# Design review of a minibinder against a bacterial antitoxin

The site on this bacterial antitoxin posed a mixed chemical problem: its helices and loops presented leucine, isoleucine and methionine side chains alongside acidic ones. A binder had to cover the nonpolar surface while accommodating the neighbouring charges.

Target sequence: MSTHPVNEAAKNLQQLIDEVIESHKPVIITNEGNNAVLLSEEDWSSIQETLYLLAVPGMRESIKEGLAAPIEDCAD

Starting minibinder sequence: SERALYELLFVIHLEAAKRIVAAARPSPELEEAIRVFQARAREMARVLEDPGSSSEDFYEAFRRLRLALRPVRERAAQ

Here is the predicted structure of the unmutated complex.
């Protein structure tokens, strides 16, 4: 995860957008201790969807059971 | 680690799919969505098992899996 001061980020914003989309890794933009994260809309949506699934009643218990199983069994 | 993160994401989506399907009425559209999701799950499993897999391989396999769950959810809600 790379870090860029806000003035540098402003000069290179299009490049930073291209980088987060291509690399799938967020960028931190710093402004005098007030940090922000730049990430692709697709990756933001992925995070939100994953959090939503974790909130389903019983899901966390199911995940604990699933983590005890071999990955190859999970594919079936 | 990155591999461990994707293993967790994989299990989350598998468990979500199981719960959705268990609660759903069968339909040909749902069965097709399940077949596609299962194919993506097998692809993800292969990527996770391969020691040579790159960050891009993990991301792409997971992206396909995540997108395949959407039709399962949509058809199950009908």
């Amino acid at each position: 995860m790379s870090t860029h001061p806000v003035n540098e980020a402003a000069k290179n914003l299009q490049q930073l957008i291209d980088e987060v989309i291509e690399s799938h890794k967020p960028v931190i933009i710093t402004n005098e201790g007030n940090n922000a994260v730049l990430l692709s809309e697709e990756d933001w949506s992925s995070i939100q969807e994953t959090l939503y699934l974790l909130a389903v009643p019983g899901m966390r218990e199911s995940i604990k059971e699933g983590l005890a199983a071999p990955i190859e069994d999970c594919a079936d | 680690s990155e591999r461990a993160l994707y293993e967790l994401l994989f299990v989350i989506h598998l468990e979500a799919a199981k719960r959705i399907v268990a609660a759903a009425r069968p339909s040909p559209e749902l069965e097709e969505a399940i077949r596609v999701f299962q194919a993506r799950a097998r692809e993800m499993a292969r990527v996770l098992e391969d020691p040579g897999s790159s960050s891009e391989d993990f991301y792409e396999a997971f992206r396909r899996l995540r997108l395949a769950l959407r039709p399962v959810r949509e058809r199950a809600a009908q």

Binder helix 1 lay along the largely nonpolar stretch from target T50 to C74, helix 2 passed near target E72, and helix 3 faced target H24, E42, D43 and E49. All structures and binding outcomes here were computed, and none had experimental backing. Each round edited the working design, meaning the best variant up to that point, and was judged against it.

1. The E7R, R19H variant of helix 1 was predicted to enhance affinity. Binder E7 had made no stable contact, whereas R7 hydrogen-bonded to the backbone of target L67 and A69 and lay against L67 and I71. Binder H19 stayed on target M59 but traded the arginine's bond to the P57 backbone for one to S62. This round alone could not divide the credit, and both edits entered the working design.

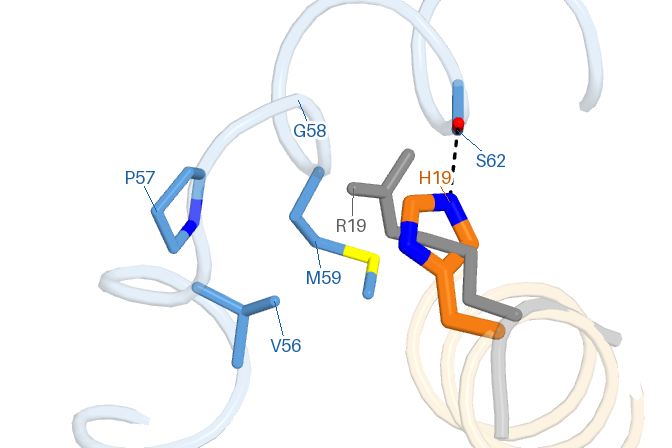
R19H beside target P57, M59 and S62, with the old side chain gray, the new one orange and target residues blue. Only one of the repeated predictions is pictured each time, with dashes for its possible hydrogen bonds; a bond that most other predictions lack is treated as absent in the text.

2. When L14V was applied in helix 1, modelled binding strengthened, and the edit was kept. Binder L14 had rested on target C74, which the shorter valine only grazed. Elsewhere, binder F10 gained contact with target A75, binder A16 with target M59, and binder R73 with target Y52. Removing bulk here may have let the surrounding surfaces settle closer together.

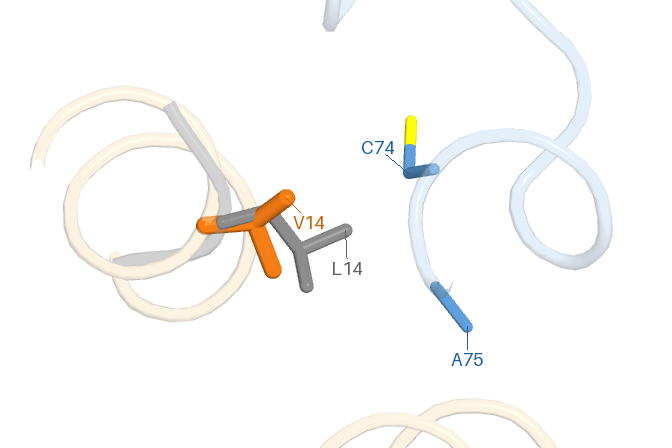
L14V beside target C74 and A75.

3. Introducing R7E brought a decline in predicted binding. The glutamate still touched target I71 but lost the backbone hydrogen bonds to L67 and A69, probably because a carboxylate cannot donate to backbone carbonyls as arginine can. Binder E49 also exchanged its contact with target I71 for a bond to the E72 backbone. This reversal isolated the value of R7, which stayed.

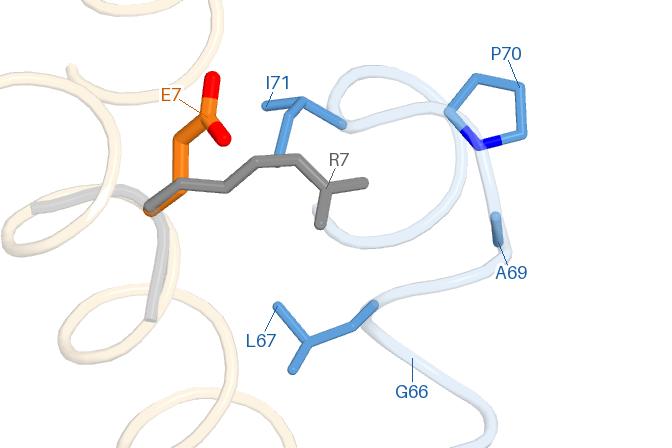
R7E beside target L67, A69 and I71.

4. The R7Q, A16V variant was predicted to reduce affinity sharply and was set aside. Binder R7 had bonded to the target backbone, and binder A16 had sat against target L53 and M59. The variant could not be placed reliably on the target, so its contacts were unknown. Loss of the arginine's reach and crowding by the branched valine were both plausible causes.

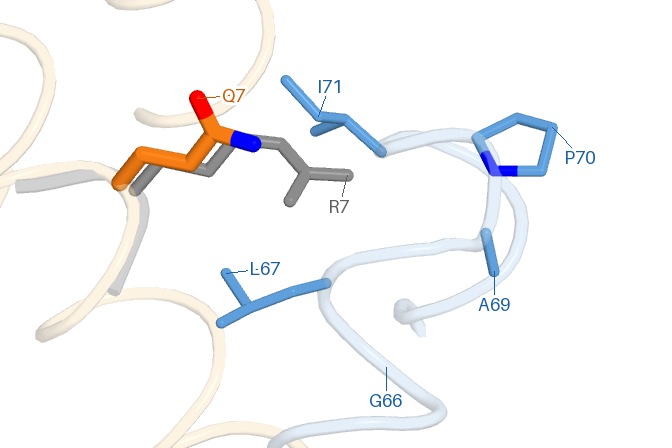
R7Q with target L67, A69 and I71.

5. With H19I applied, predicted binding persisted about unchanged, and the working design kept H19. The histidine had touched target V56, G58 and M59 and hydrogen-bonded to S62. Isoleucine retained only V56 and M59, while binder E15 picked up a bond to target S62. Nonpolar contact at position 19 seemed sufficient, perhaps because a neighbour could satisfy the serine.

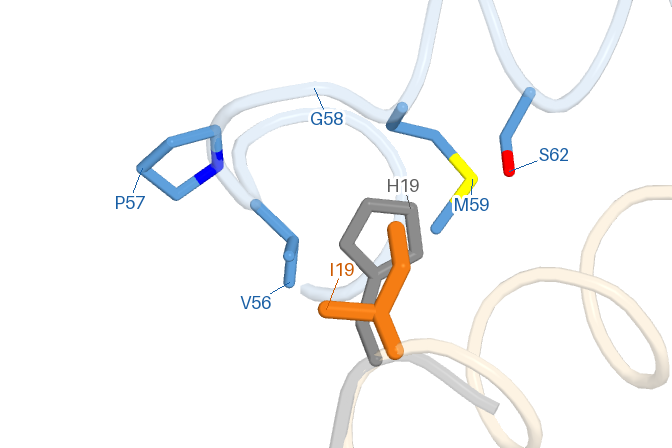
H19I beside target V56, G58, M59 and S62.

6. Introducing I34A in helix 2 gave an improvement in predicted binding, and it was carried forward. Neither side chain made lasting contact with the target. The only new interaction was a hydrogen bond from binder K18 to the backbone of target C74. A small adjustment between the binder's helices was possible, but direct contacts at position 34 did not explain the result.

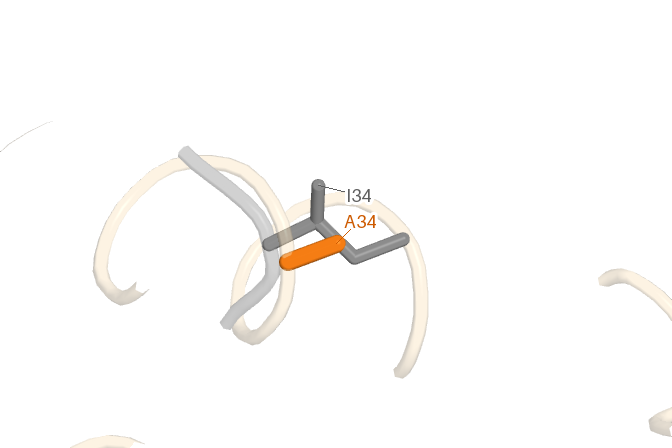
I34A, with no target residue near enough to be drawn.

7. The V14Y, L48V, Y59D variant was computed to reduce affinity greatly and was dropped. Binder Y14 lay on target C74 and A75, and binder V48 in helix 2 kept the leucine's contact with target I71. In helix 3, binder Y59 had covered target H24 and hydrogen-bonded to D43, whereas aspartate only brushed H24. Replacing that ring with a negative charge near an acidic patch was a likely cost, although no edit was isolated.

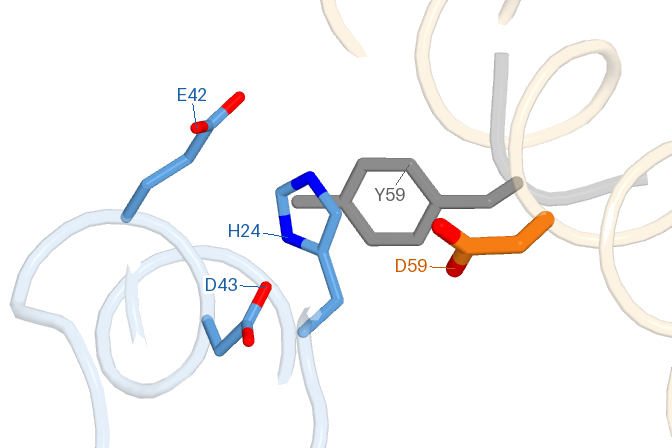
Y59D beside target H24, E42 and D43.

8. When E15V was applied in helix 1, predicted binding weakened, so E15 stayed. Both side chains touched target M59 and S62, but binder H19 lost its contact with target G58. Valine is short, branches close to the backbone and suits helices less well, which may have disturbed the fit of this part of helix 1.

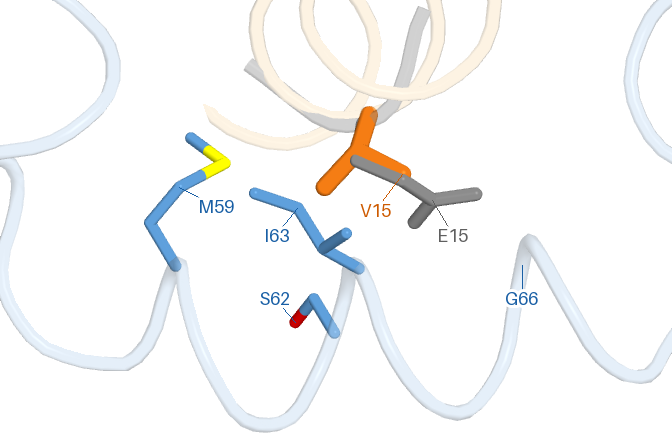
E15V beside target M59, S62 and I63.

9. Introducing E2D, F10L and F62T produced a decline in modelled binding, and none was kept. Binder position 2 had no steady partner in either form. Binder F10 had spanned target I71, C74 and A75, while leucine reached only C74. In helix 3, F62T removed a glancing contact with target S46 and T50, and binder I12 and H13 also lost T50. Losing either aromatic ring could have loosened the interface.

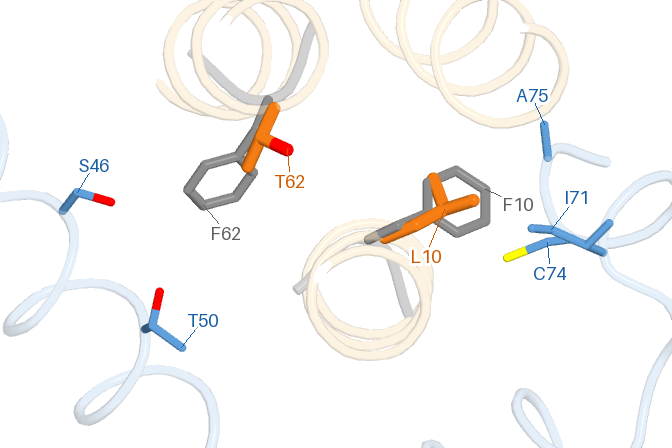
F10L and F62T with target S46, T50, I71, C74 and A75.

10. The L8A, F10V, Y59Q variant was predicted to lower affinity severely and was discarded. Binder L8 had covered target L67, binder F10 the patch around target I71, and binder Y59 target H24 and D43. No dependable bound arrangement emerged for the variant. Shrinking side chains on both main contact helices probably removed too much buried surface, though each edit's share was unknown.

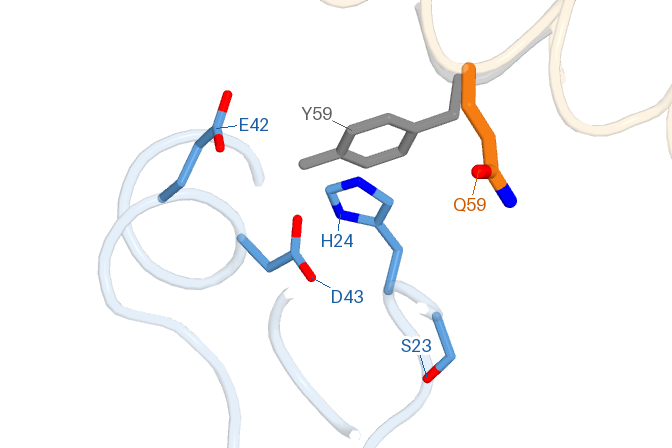
Y59Q with target H24, E42 and D43.

11. With V11E applied in helix 1, predicted binding weakened greatly, and V11 was retained. Glutamate occupied the valine's place against target I63, G66 and L67, where no side chain could balance its charge. Binder L8 lost contact with target L67, and binder R7 lost its bond to that residue's backbone. The cost of burying a carboxylate in a nonpolar patch was the likeliest explanation.

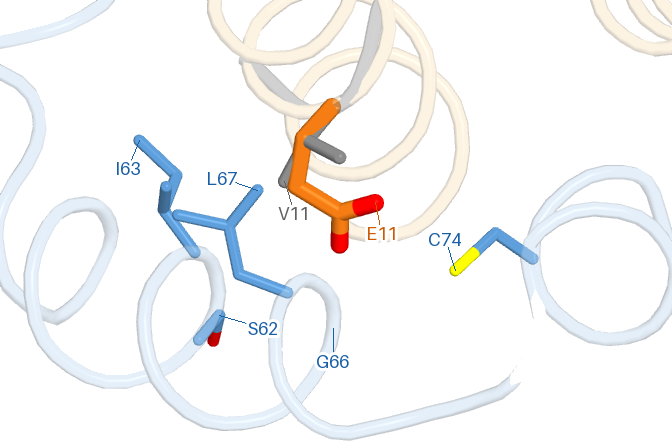
V11E beside target I63, G66 and L67.

12. Introducing I12K, E15P and R42S led to a steep decline in predicted binding, and the working design stood. Binder I12 had nestled among target T50, L53, L54 and I63, binder E15 had met target M59 and S62, and binder R42 had skimmed target A75. The variant's position on the target was too uncertain to assign contacts. A charged lysine in that largely nonpolar pocket and a proline interrupting helix 1 were the main suspects.

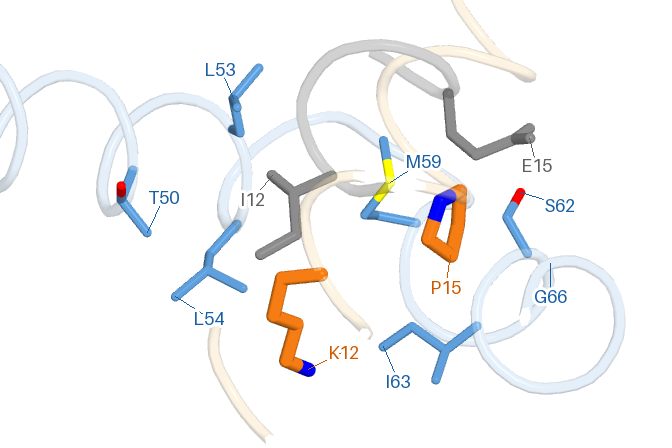
I12K and E15P with target L53, L54, M59, S62 and I63.

13. The R66T variant of helix 3 was predicted to reduce affinity by a wide margin and was not kept. Binder R66 had formed salt bridges with target E42 and E49 and a hydrogen bond to S46, whereas threonine scarcely reached S46 and E49. Binder R73 replaced binder R70 as a partner for target E49, which apparently could not make up for losing a long, positive side chain between the two acids.

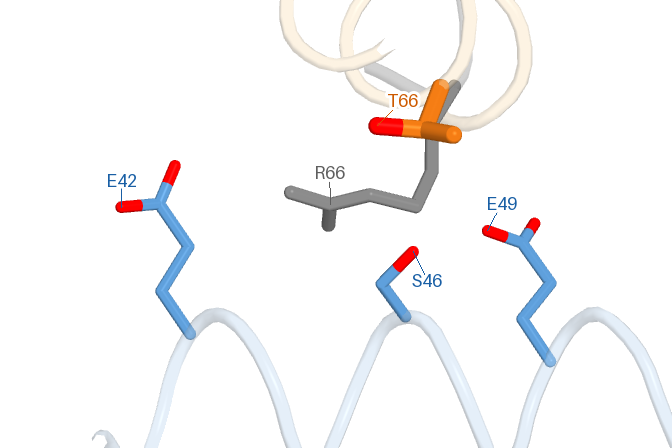
R66T beside target E42, S46 and E49.

14. When A16G, Q38R and E49R were applied, modelled binding strengthened, and all three joined the working design. In helix 2, binder E49 had sat close to the like-charged target E72; arginine formed a salt bridge with it and kept contact with I71. Binder G16 touched target L53 and M59 more lightly than alanine had, and binder position 38 remained at the fringe of target A75 and D76. Turning repulsion into attraction was the most plausible benefit, but it was not tested alone.

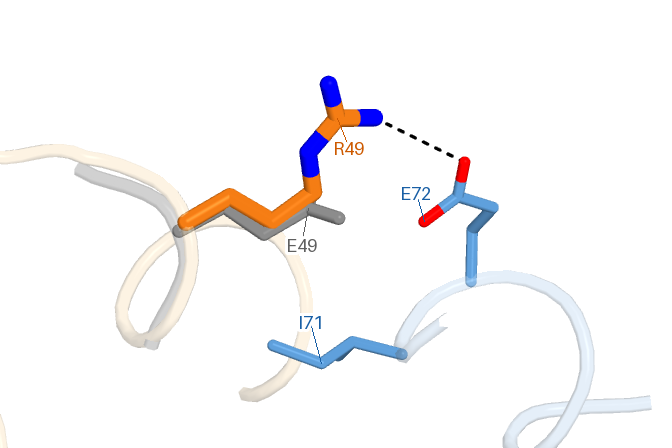
E49R beside target I71 and E72.

15. Introducing H13W and E15M in helix 1 gave no clear shift in predicted binding, and neither was adopted. Tryptophan kept the histidine's contacts with target T50 and L53, reached target E49 and hydrogen-bonded to T50. Methionine met target M59 and S62 as glutamate had. The gains may have been offset by losses elsewhere, including the bonds from binder H19 to the target P57 backbone and from binder R66 to target S46.

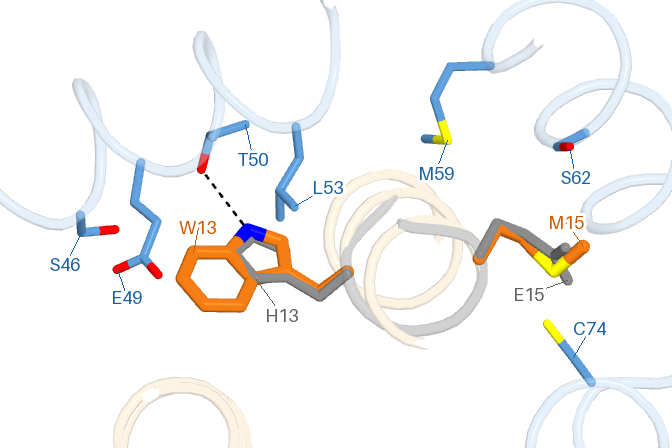
H13W and E15M with target E49, T50, L53, M59 and S62.

16. The K18W, R66Y variant was computed to reduce affinity and was set aside. Tryptophan gave up binder K18's bond to the target C74 backbone for faint contact with C74 through D76. Tyrosine lay against target S46 and E49 but lacked binder R66's salt bridge to E42 and bond to S46. New salt bridges from binder R42 to target D76 and binder R63 to target E42 seemed insufficient to compensate.

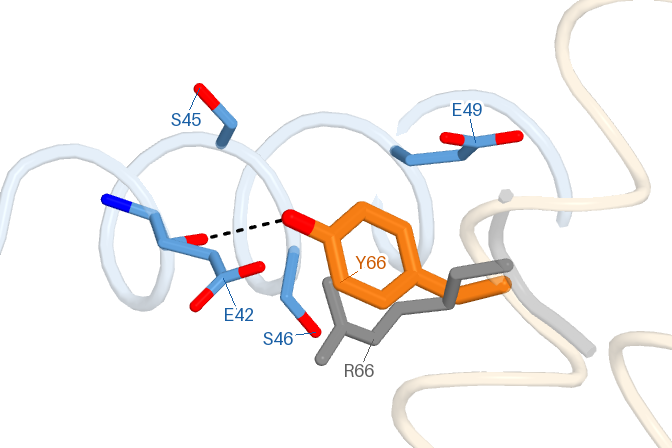
R66Y beside target E42, S46 and E49.

17. With L9R and R38N applied, predicted binding weakened, and both edits were dropped. Binder L9 in helix 1 had lightly touched target T50, while arginine found no stable partner. Binder N38, like the arginine before it, only skirted target A75 and D76, and binder F10 lost target A75. Poorer nonpolar packing or less positive charge near D76 could have mattered, but these small contact changes left the cause unsettled.

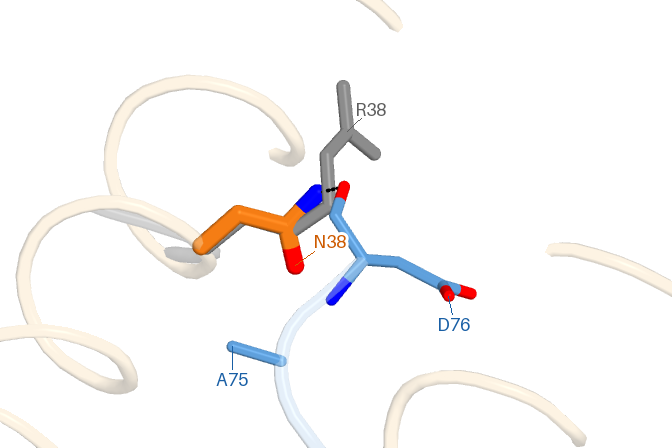
R38N beside target A75 and D76.

18. Introducing H13L caused a large decline in predicted binding, so H13 stayed. Histidine had rested on target T50 and L53, whereas leucine only grazed L53. Binder K18 and H19 also lost their bonds to the target backbone. Since tryptophan had been tolerated alongside E15M, this position appeared to suit a flat ring with a polar nitrogen better than a branched hydrocarbon.

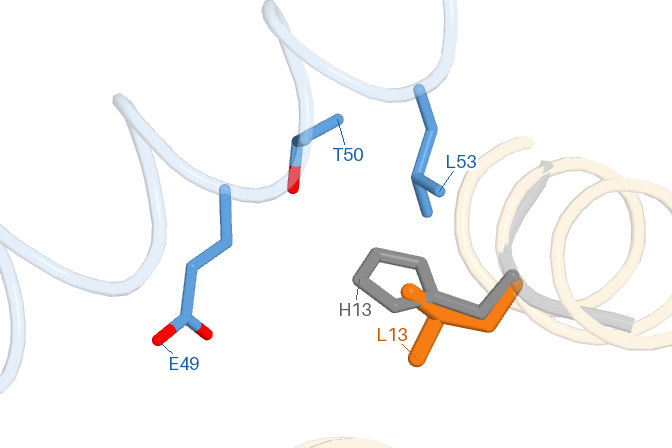
H13L beside target E49, T50 and L53.

The best design overall was the one from round 14, carrying E7R, L14V, A16G, R19H, I34A, Q38R and E49R. Its predicted binding was far better than that of the start, and its interface was modelled with confidence.

Final sequence: SERALYRLLFVIHVEGAKHIVAAARPSPELEEAARVFRARAREMARVLRDPGSSSEDFYEAFRRLRLALRPVRERAAQ

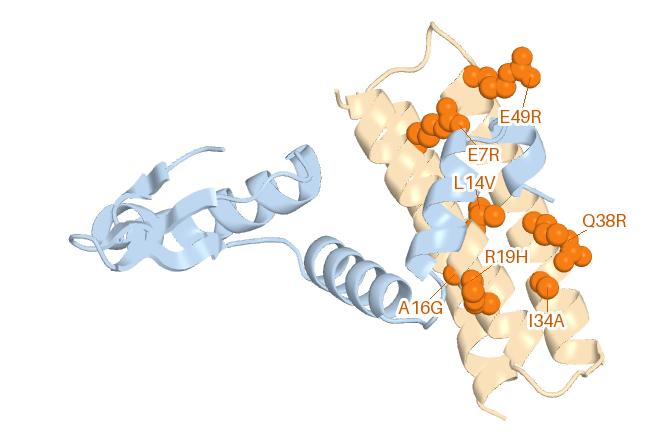
The whole final complex, with the target pale blue, the binder pale orange and side chains that differ from the start as orange spheres.

For this target, the predictions favored a nonpolar centre on binder helix 1: V11 against target I63, G66 and L67, flanked by binder L8, F10 and I12, with a ring at position 13 over target T50 and L53. Single edits supported positions 11 and 13, while the others rested on combined edits. Valine was preferred to leucine at binder position 14, and alanine to isoleucine at 34. Position 15 appeared to suit a long, flexible side chain and position 16 a very small one, while 19 accepted histidine or isoleucine.

Around that centre, the predictions favored arginine at binder position 7 for the backbone of target L67 and A69, and at 66 for target E42 and S46. With less certainty, they favored binder R49 opposite target E72 and binder Y59 against target H24 and D43. They argued against burying charge in the nonpolar centre, placing acids beside the target's acids, putting proline in helix 1, and trimming away the rings that covered the target's surface.